Designing a minibinder for a DUF6455 domain-containing protein from Paracoccaceae

Target sequence: MTCHPPKPLGDATTHYWLVQDMARAAGVDLAAEVESGNLTTENWSNMVQRCRGCAWERDGGCSRWMAAQETDDPIDVPSLCENVETFAKLRMPAAE

Starting minibinder: HPGIEALKRQIERQLRALLREIKKMPPRKRRILMHAHYFVTVLGIVIIDDLRKGPSAAALAEGKREARDALAWLKDLIAELR

All structures and all shifts in binding described here were computed, and none was checked by experiment.

1. The first variant was V42Y/L43M/R65Y. In the binder's second helix, Val42 lay against the target's Tyr16, Trp44 and Ser45, and Leu43 against its Ala12, Thr13 and Tyr16. Arg65, in the third helix, had no lasting contact. Predicted binding came out far weaker than for the starting design, which remained the incumbent. The variant could not be placed reliably on the target. Tyrosine may have been too bulky for the space valine filled, although the changes were not separated.

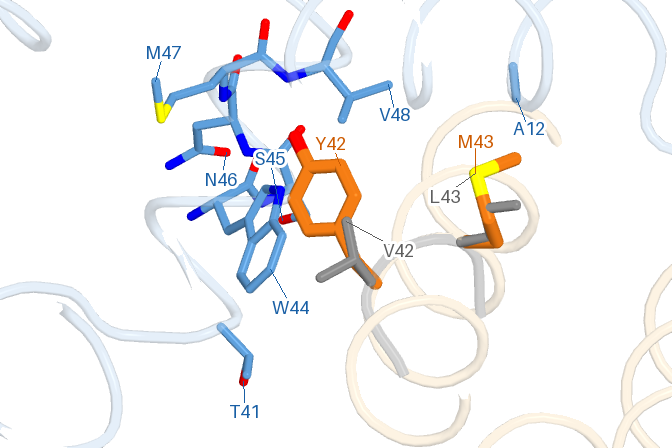
V42Y and L43M laid onto the earlier design's pose near target Ala12, Trp44 and Ser45, with old side chains gray, new ones orange and target residues blue. Here and below, any dashes link polar atoms that lie close in one sampled model; the text follows the consensus of the predictions, so the two can differ.

2. F39G/L43P replaced Phe39, which covered target Thr13, Tyr16 and Trp17, and Leu43, beside Ala12, Thr13 and Tyr16. The variant brought no predicted gain or loss and was set aside. Gly39 hydrogen-bonded to Tyr16 through its backbone, and Pro43 kept leucine's partners while adding target Leu9. Binder Val46 and Ala70 also gained contacts, while Asp50 lost its hydrogen bond to target Gln49. The new contacts may have offset the missing aromatic ring.

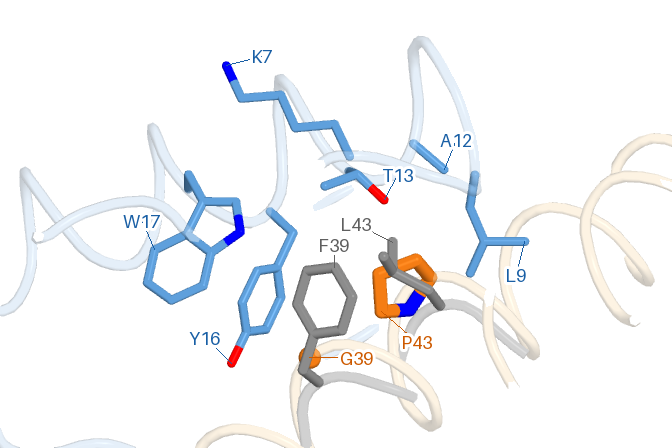
F39G and L43P with target Leu9, Ala12, Thr13, Tyr16 and Trp17.

3. Y38L/R65L changed the noncontacting Arg65 and the second-helix Tyr38, which rested on target Ala31, Val34, Thr41 and Trp44 and hydrogen-bonded to Glu35. With both changes present, the binder's hold was predicted to tighten, and this variant became the incumbent. Leu38 retained only Ala31 and Trp44, Leu65 made no lasting contact, and binder Leu43 lost touch with Thr13. The contacts did not explain the gain, and neither change could be credited alone.

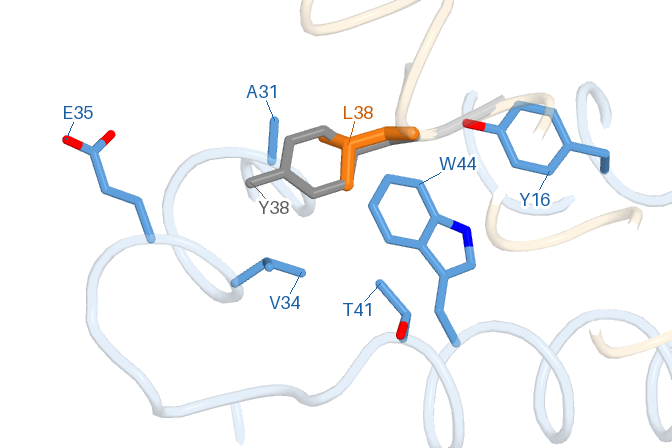
Y38L with target Ala31, Val34, Glu35, Thr41 and Trp44.

4. Next came L38Y/I45L/A70K. Leu38 touched target Ala31 and Trp44, Ile45 lay along target Thr41, Glu42 and Ser45, and third-helix Ala70 grazed Pro8. Predicted affinity increased, and the new incumbent carried these changes along with Leu65. Tyr38 recovered Val34, Thr41 and the hydrogen bond to Glu35. Leu45 kept Thr41 and Ser45, and Lys70 brushed Thr13. Binder Phe39 gained a backbone hydrogen bond to Tyr16 and Leu43 regained Thr13, while two other binder residues left target Leu9. Tyrosine plausibly suited this patch, offering a ring to the nonpolar side chains and a hydroxyl to the glutamate, but its share of the gain was not isolated.

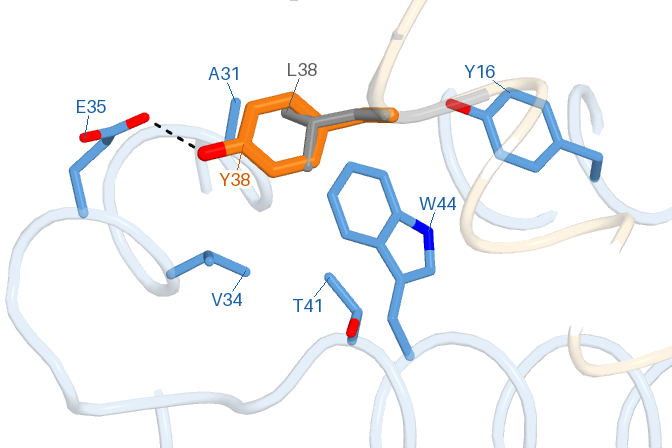
L38Y with target Ala31, Val34, Glu35, Thr41 and Trp44.

5. F39N/L43K/D50L altered Phe39 and Leu43, both on the target surface around Thr13 and Tyr16, and Asp50, which hydrogen-bonded to target Gln49 and formed a salt bridge with Arg52. The prediction was a much worse binder, and the incumbent stayed. No dependable bound arrangement emerged. The changes probably reversed the chemistry the site favored, putting polar groups against a largely nonpolar surface and a hydrocarbon beside the arginine.

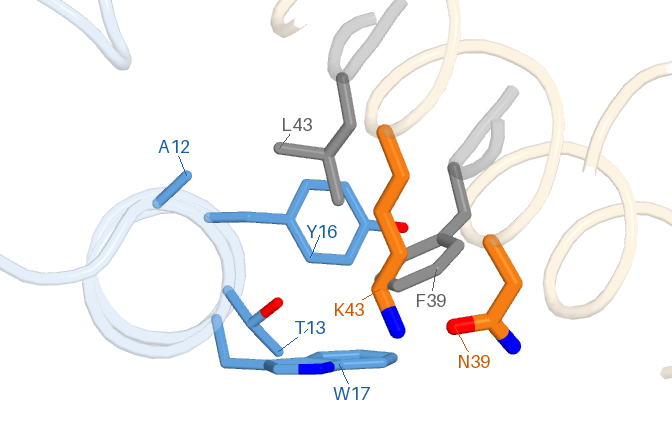
F39N and L43K with target Ala12, Thr13, Tyr16 and Trp17.

6. G3A/Q10S/L43Q combined two first-helix positions lacking stable contacts with Leu43, the neighbor of target Ala12, Thr13 and Tyr16. Computed binding came out about equal to the incumbent's, so nothing was carried forward. Ala3 and Ser10 stayed off the interface. Gln43 gave up Thr13 but lay against Ala12 and Tyr16 and hydrogen-bonded to the Ala12 backbone. An uncharged polar side chain seemed acceptable here when it found a partner.

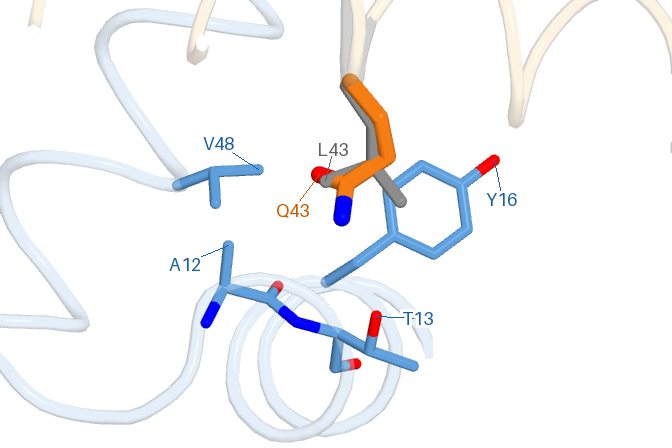
L43Q with target Ala12, Thr13, Tyr16 and Val48.

7. In H35N/K53H/W73F, the outgoing His35 only skimmed target Tyr16 and Ala31, Lys53 skimmed Gln49, and Trp73 had no regular partner. The variant was predicted neither to gain nor to lose, and it was not kept. Asn35 made the same light contacts as histidine, while His53 and Phe73 made none that persisted. These positions apparently contributed little to the interface.

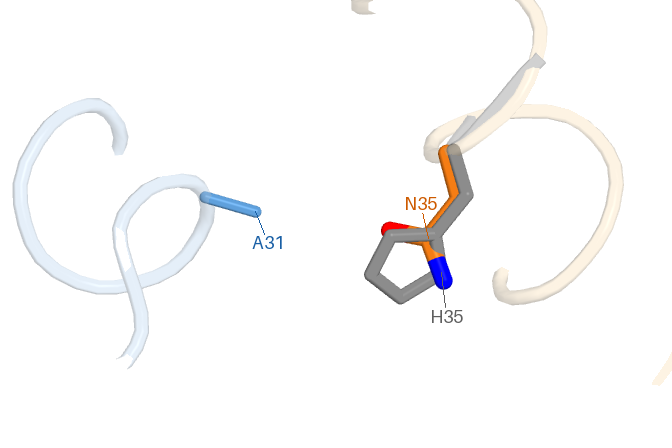
H35N beside target Ala31.

8. H35D/V42A/L43E changed the peripheral His35 together with Val42, seated against target Tyr16, Trp44 and Ser45, and Leu43, against Ala12, Thr13 and Tyr16. Given these changes, the hold was expected to loosen greatly, and the incumbent stood. The binder's position on the target became uncertain. Alanine may have left a cavity at 42, and glutamate would be costly to withdraw from water at 43. Either could have contributed, as could the new charge at 35.

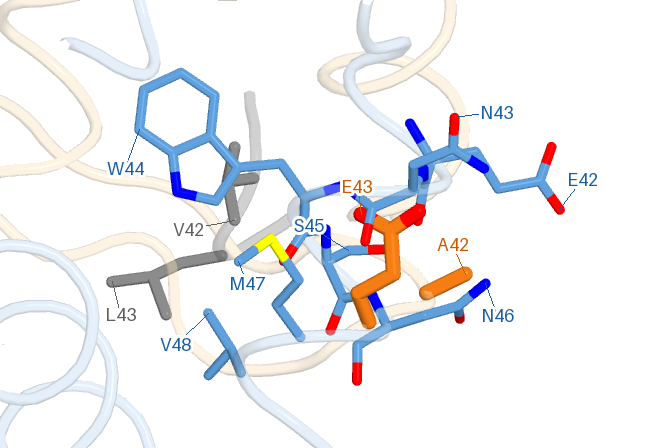
V42A and L43E laid onto the earlier design's pose near target Trp44, Ser45 and Val48.

9. H1N/L43M/L45I replaced the noncontacting terminal His1, Leu43 beside target Ala12, Thr13 and Tyr16, and Leu45 beside target Thr41 and Ser45. Predicted affinity was maintained, and the incumbent was retained. Asn1 stayed clear, while Met43 and Ile45 kept their predecessors' partners, as befitted nonpolar residues of similar size. The tolerance of methionine pointed to V42Y or R65Y as the trouble in variant 1. The tolerance of isoleucine suggested that I45L had mattered little in variant 4.

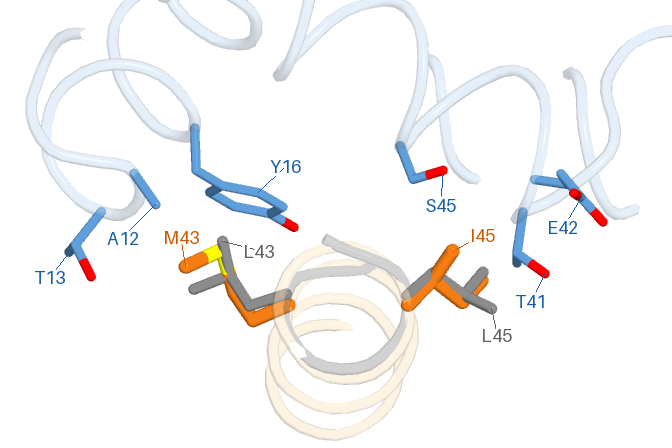
L43M and L45I with target Ala12, Thr13, Tyr16, Thr41 and Ser45.

10. V46I/L65R enlarged the second-helix Val46, which sat against target Ser45, Val48 and Gln49, and restored arginine in place of the noncontacting Leu65. The prediction was essentially no change in binding, so the incumbent stayed. Ile46 kept valine's partners, binder Leu43 lost Tyr16, and Arg65 found no lasting partner. Leu65 therefore did not appear essential in this background, leaving the gain in variant 3 unexplained.

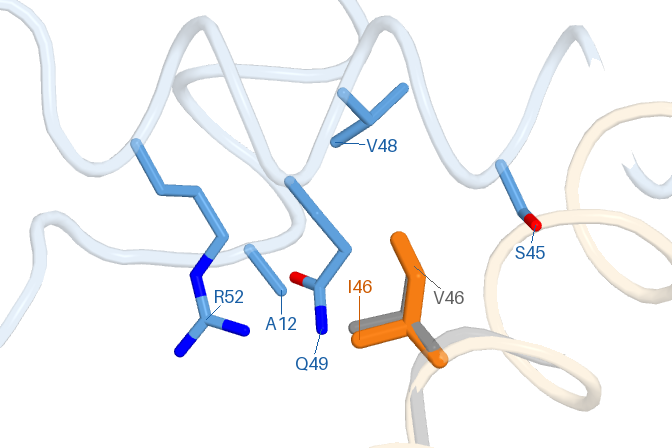
V46I with target Ser45, Val48, Gln49 and Arg52.

11. L43F/D49T/K70L involved Leu43, on target Ala12, Thr13 and Tyr16, binder Asp49, hydrogen-bonded to target Gln49, and Lys70, just reaching Thr13. Modelled binding came out far weaker than for the incumbent, and the changes were discarded. Phe43 exchanged Tyr16 for Pro8 and Leu9, Thr49 lost the hydrogen bond, and Leu70 met Pro8. The third helix gained further contacts near the target's N-terminus, but binder Phe39 lost Thr13 and its bond to Tyr16, and Val46 lost Ser45. The larger ring may have displaced the binder, trading central contacts for peripheral ones.

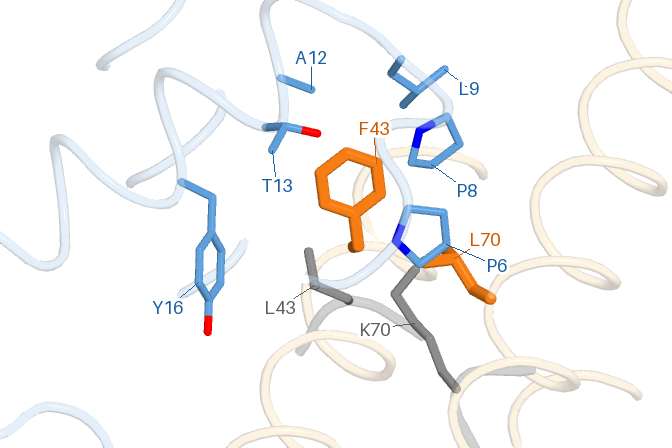
L43F and K70L with target Pro8, Leu9, Ala12, Thr13 and Tyr16.

12. T41I/K53P/K70R changed binder Thr41, which faced the target's own Thr41, and Lys53 and Lys70, which lightly touched target Gln49 and Thr13 respectively. This variant was dropped, as it was predicted to bind worse. Ile41 kept its partner, Pro53 had none, and Arg70 gained a hydrogen bond to Thr13. The contacts hardly accounted for the decline. Proline, which lacks a backbone NH, might have disturbed the end of the second helix.

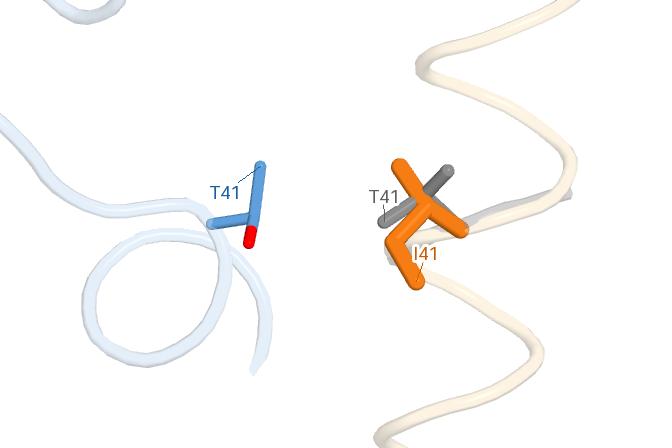
T41I opposite the target's Thr41.

13. Y38Q/V42W replaced Tyr38, which spanned target Ala31, Val34, Thr41 and Trp44 and bonded to Glu35, and Val42, which met Tyr16, Trp44 and Ser45. With this pair present, the predicted hold loosened sharply, and the incumbent stayed. No trustworthy complex was obtained. Glutamine removed a broad ring, and tryptophan probably crowded the site. Larger and smaller replacements for Val42 had now both accompanied severe losses, suggesting a close fit, though always alongside other changes.

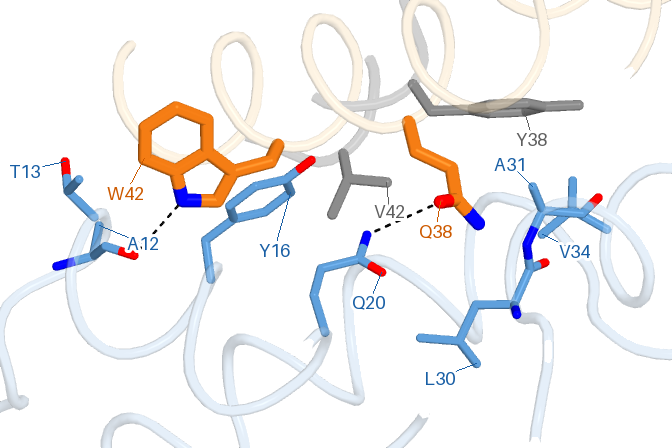
Y38Q and V42W with target Thr13, Tyr16, Ala31 and Val34.

14. V46I/G54R paired a change at Val46, against target Ser45, Val48 and Gln49, with one at Gly54, a loop residue without lasting contacts. Computed affinity was maintained, and neither change was adopted. Ile46 again kept the same partners, Arg54 did not engage the target, and binder Leu43 again lost Tyr16. The extra carbon at 46 seemed to fit without adding anything useful.

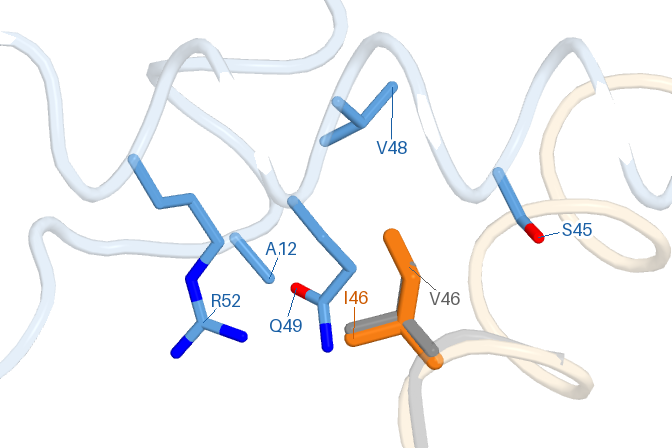
V46I with target Ala12, Ser45, Val48 and Gln49.

15. H35N/V46I changed His35, at the fringe near target Tyr16 and Ala31, and Val46, on Ser45, Val48 and Gln49. No real change in binding was predicted, and the incumbent remained. Both new residues preserved the old contacts. Binder Leu43 parted from Tyr16, as in every Ile46 variant, which suggested that isoleucine caused a small adjustment at little net cost.

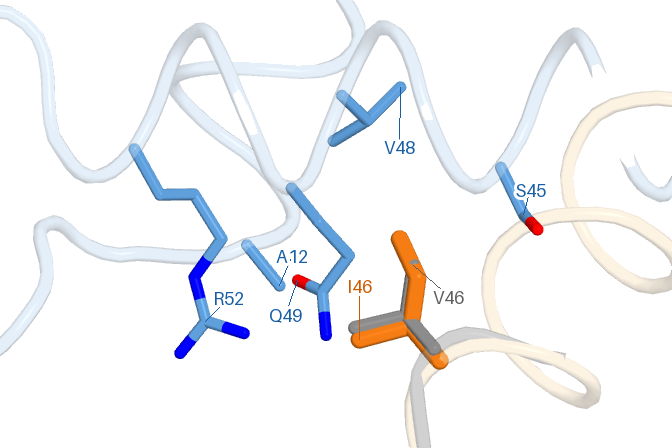
V46I among target Ser45, Val48, Gln49 and Arg52.

16. H35N/A72R joined the change at His35, in slight contact with target Tyr16 and Ala31, to one at third-helix Ala72, which had no stable partner. Predicted binding came out about level with the incumbent, which was kept. Asn35 still skimmed the same residues, and Arg72 formed no lasting contact. Histidine and asparagine appeared interchangeable at this edge.

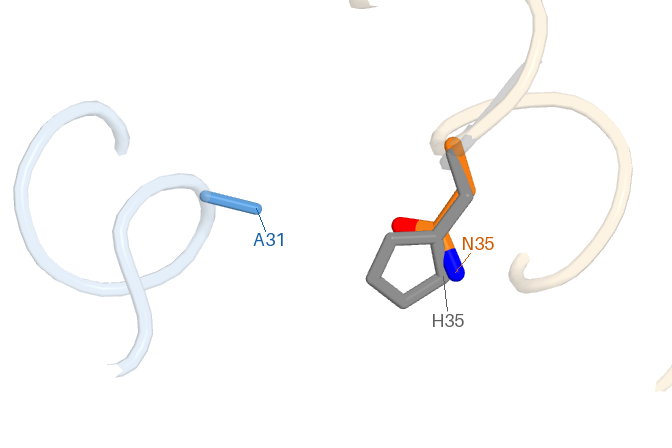
H35N next to target Ala31.

17. Y38F/F39Q/D50N removed the hydroxyl of Tyr38, bonded to target Glu35, the ring of Phe39, spread over Thr13, Tyr16 and Trp17, and the charge of Asp50, which engaged Gln49 and Arg52. The variant was predicted to bind far worse and was dropped. Phe38 lost Glu35 and Thr41 but reached Tyr16 and Leu30 and made a backbone hydrogen bond to Trp44. Gln39 kept only Tyr16, and Asn50 lost both partners. The missing polar links and reduced aromatic coverage probably added up, but their costs could not be separated.

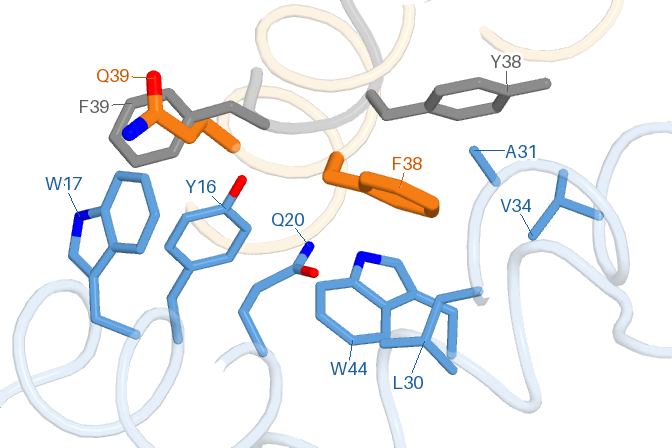
Y38F and F39Q with target Tyr16, Trp17, Leu30, Ala31, Val34 and Trp44.

18. F39Y/T41S/L45A changed Phe39, on target Thr13, Tyr16 and Trp17, binder Thr41, opposite target Thr41, and Leu45, on target Thr41 and Ser45. With these changes, the hold was predicted to loosen greatly, so the incumbent stayed. Tyr39 covered the same residues but lacked the backbone hydrogen bond to Tyr16. Ser41 and Ala45 only grazed target Thr41 and Ser45 respectively. The shorter side chains likely left this flank underfilled, although the added hydroxyl at 39 may also have hurt.

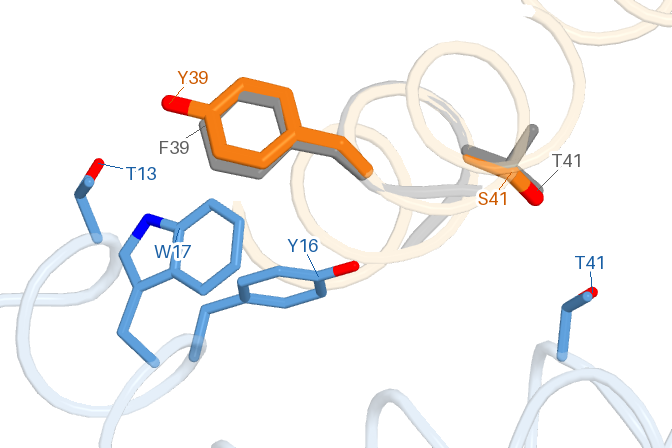
F39Y and T41S with target Thr13, Tyr16, Trp17 and Thr41.

The best design overall was variant 4, which differed from the start by I45L/R65L/A70K. It had a confidently modelled interface and was predicted to bind far better than the starting design, although no single change was shown to be responsible.

Final minibinder: HPGIEALKRQIERQLRALLREIKKMPPRKRRILMHAHYFVTVLGLVIIDDLRKGPSAAALAEGKLEARDKLAWLKDLIAELR

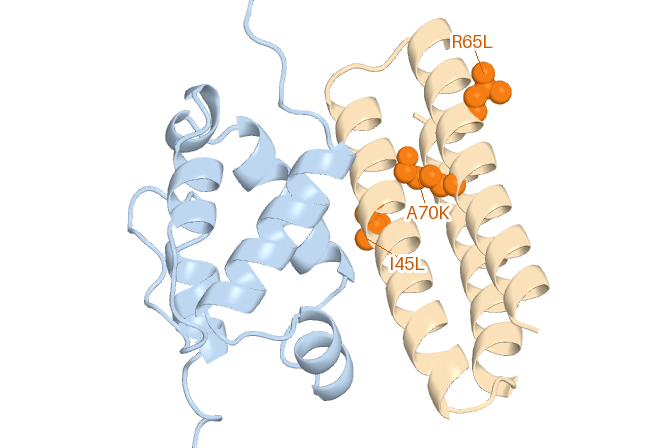
The final complex, with the target pale blue, the binder pale orange and side chains that differ from the start as orange spheres.

The predictions favored an interface carried by the binder's second helix, with a closely fitted nonpolar center and polar links at either end. At binder position 38, tyrosine covered target Ala31, Val34, Thr41 and Trp44 and bonded to Glu35, though leucine was also workable. Position 39 favored phenylalanine over Thr13, Tyr16 and Trp17, with glycine tolerated alongside Pro43. Position 42 appeared to need the compact bulk of valine against Tyr16, Trp44 and Ser45. Position 43 accepted moderately sized, uncharged residues: leucine, methionine, glutamine or, with Gly39, proline. Threonine at 41, leucine or isoleucine at 45, and valine or isoleucine at 46 filled out the face. Aspartates at 49 and 50 suited target Gln49, with Asp50 also pairing with Arg52.

The predictions argued against resizing Val42, placing a charge or a phenyl ring at 43, shrinking 41 and 45 together, removing the aspartates or putting proline at 53. Each of these warnings rested on variants with several changes, so they were inferences about likely culprits.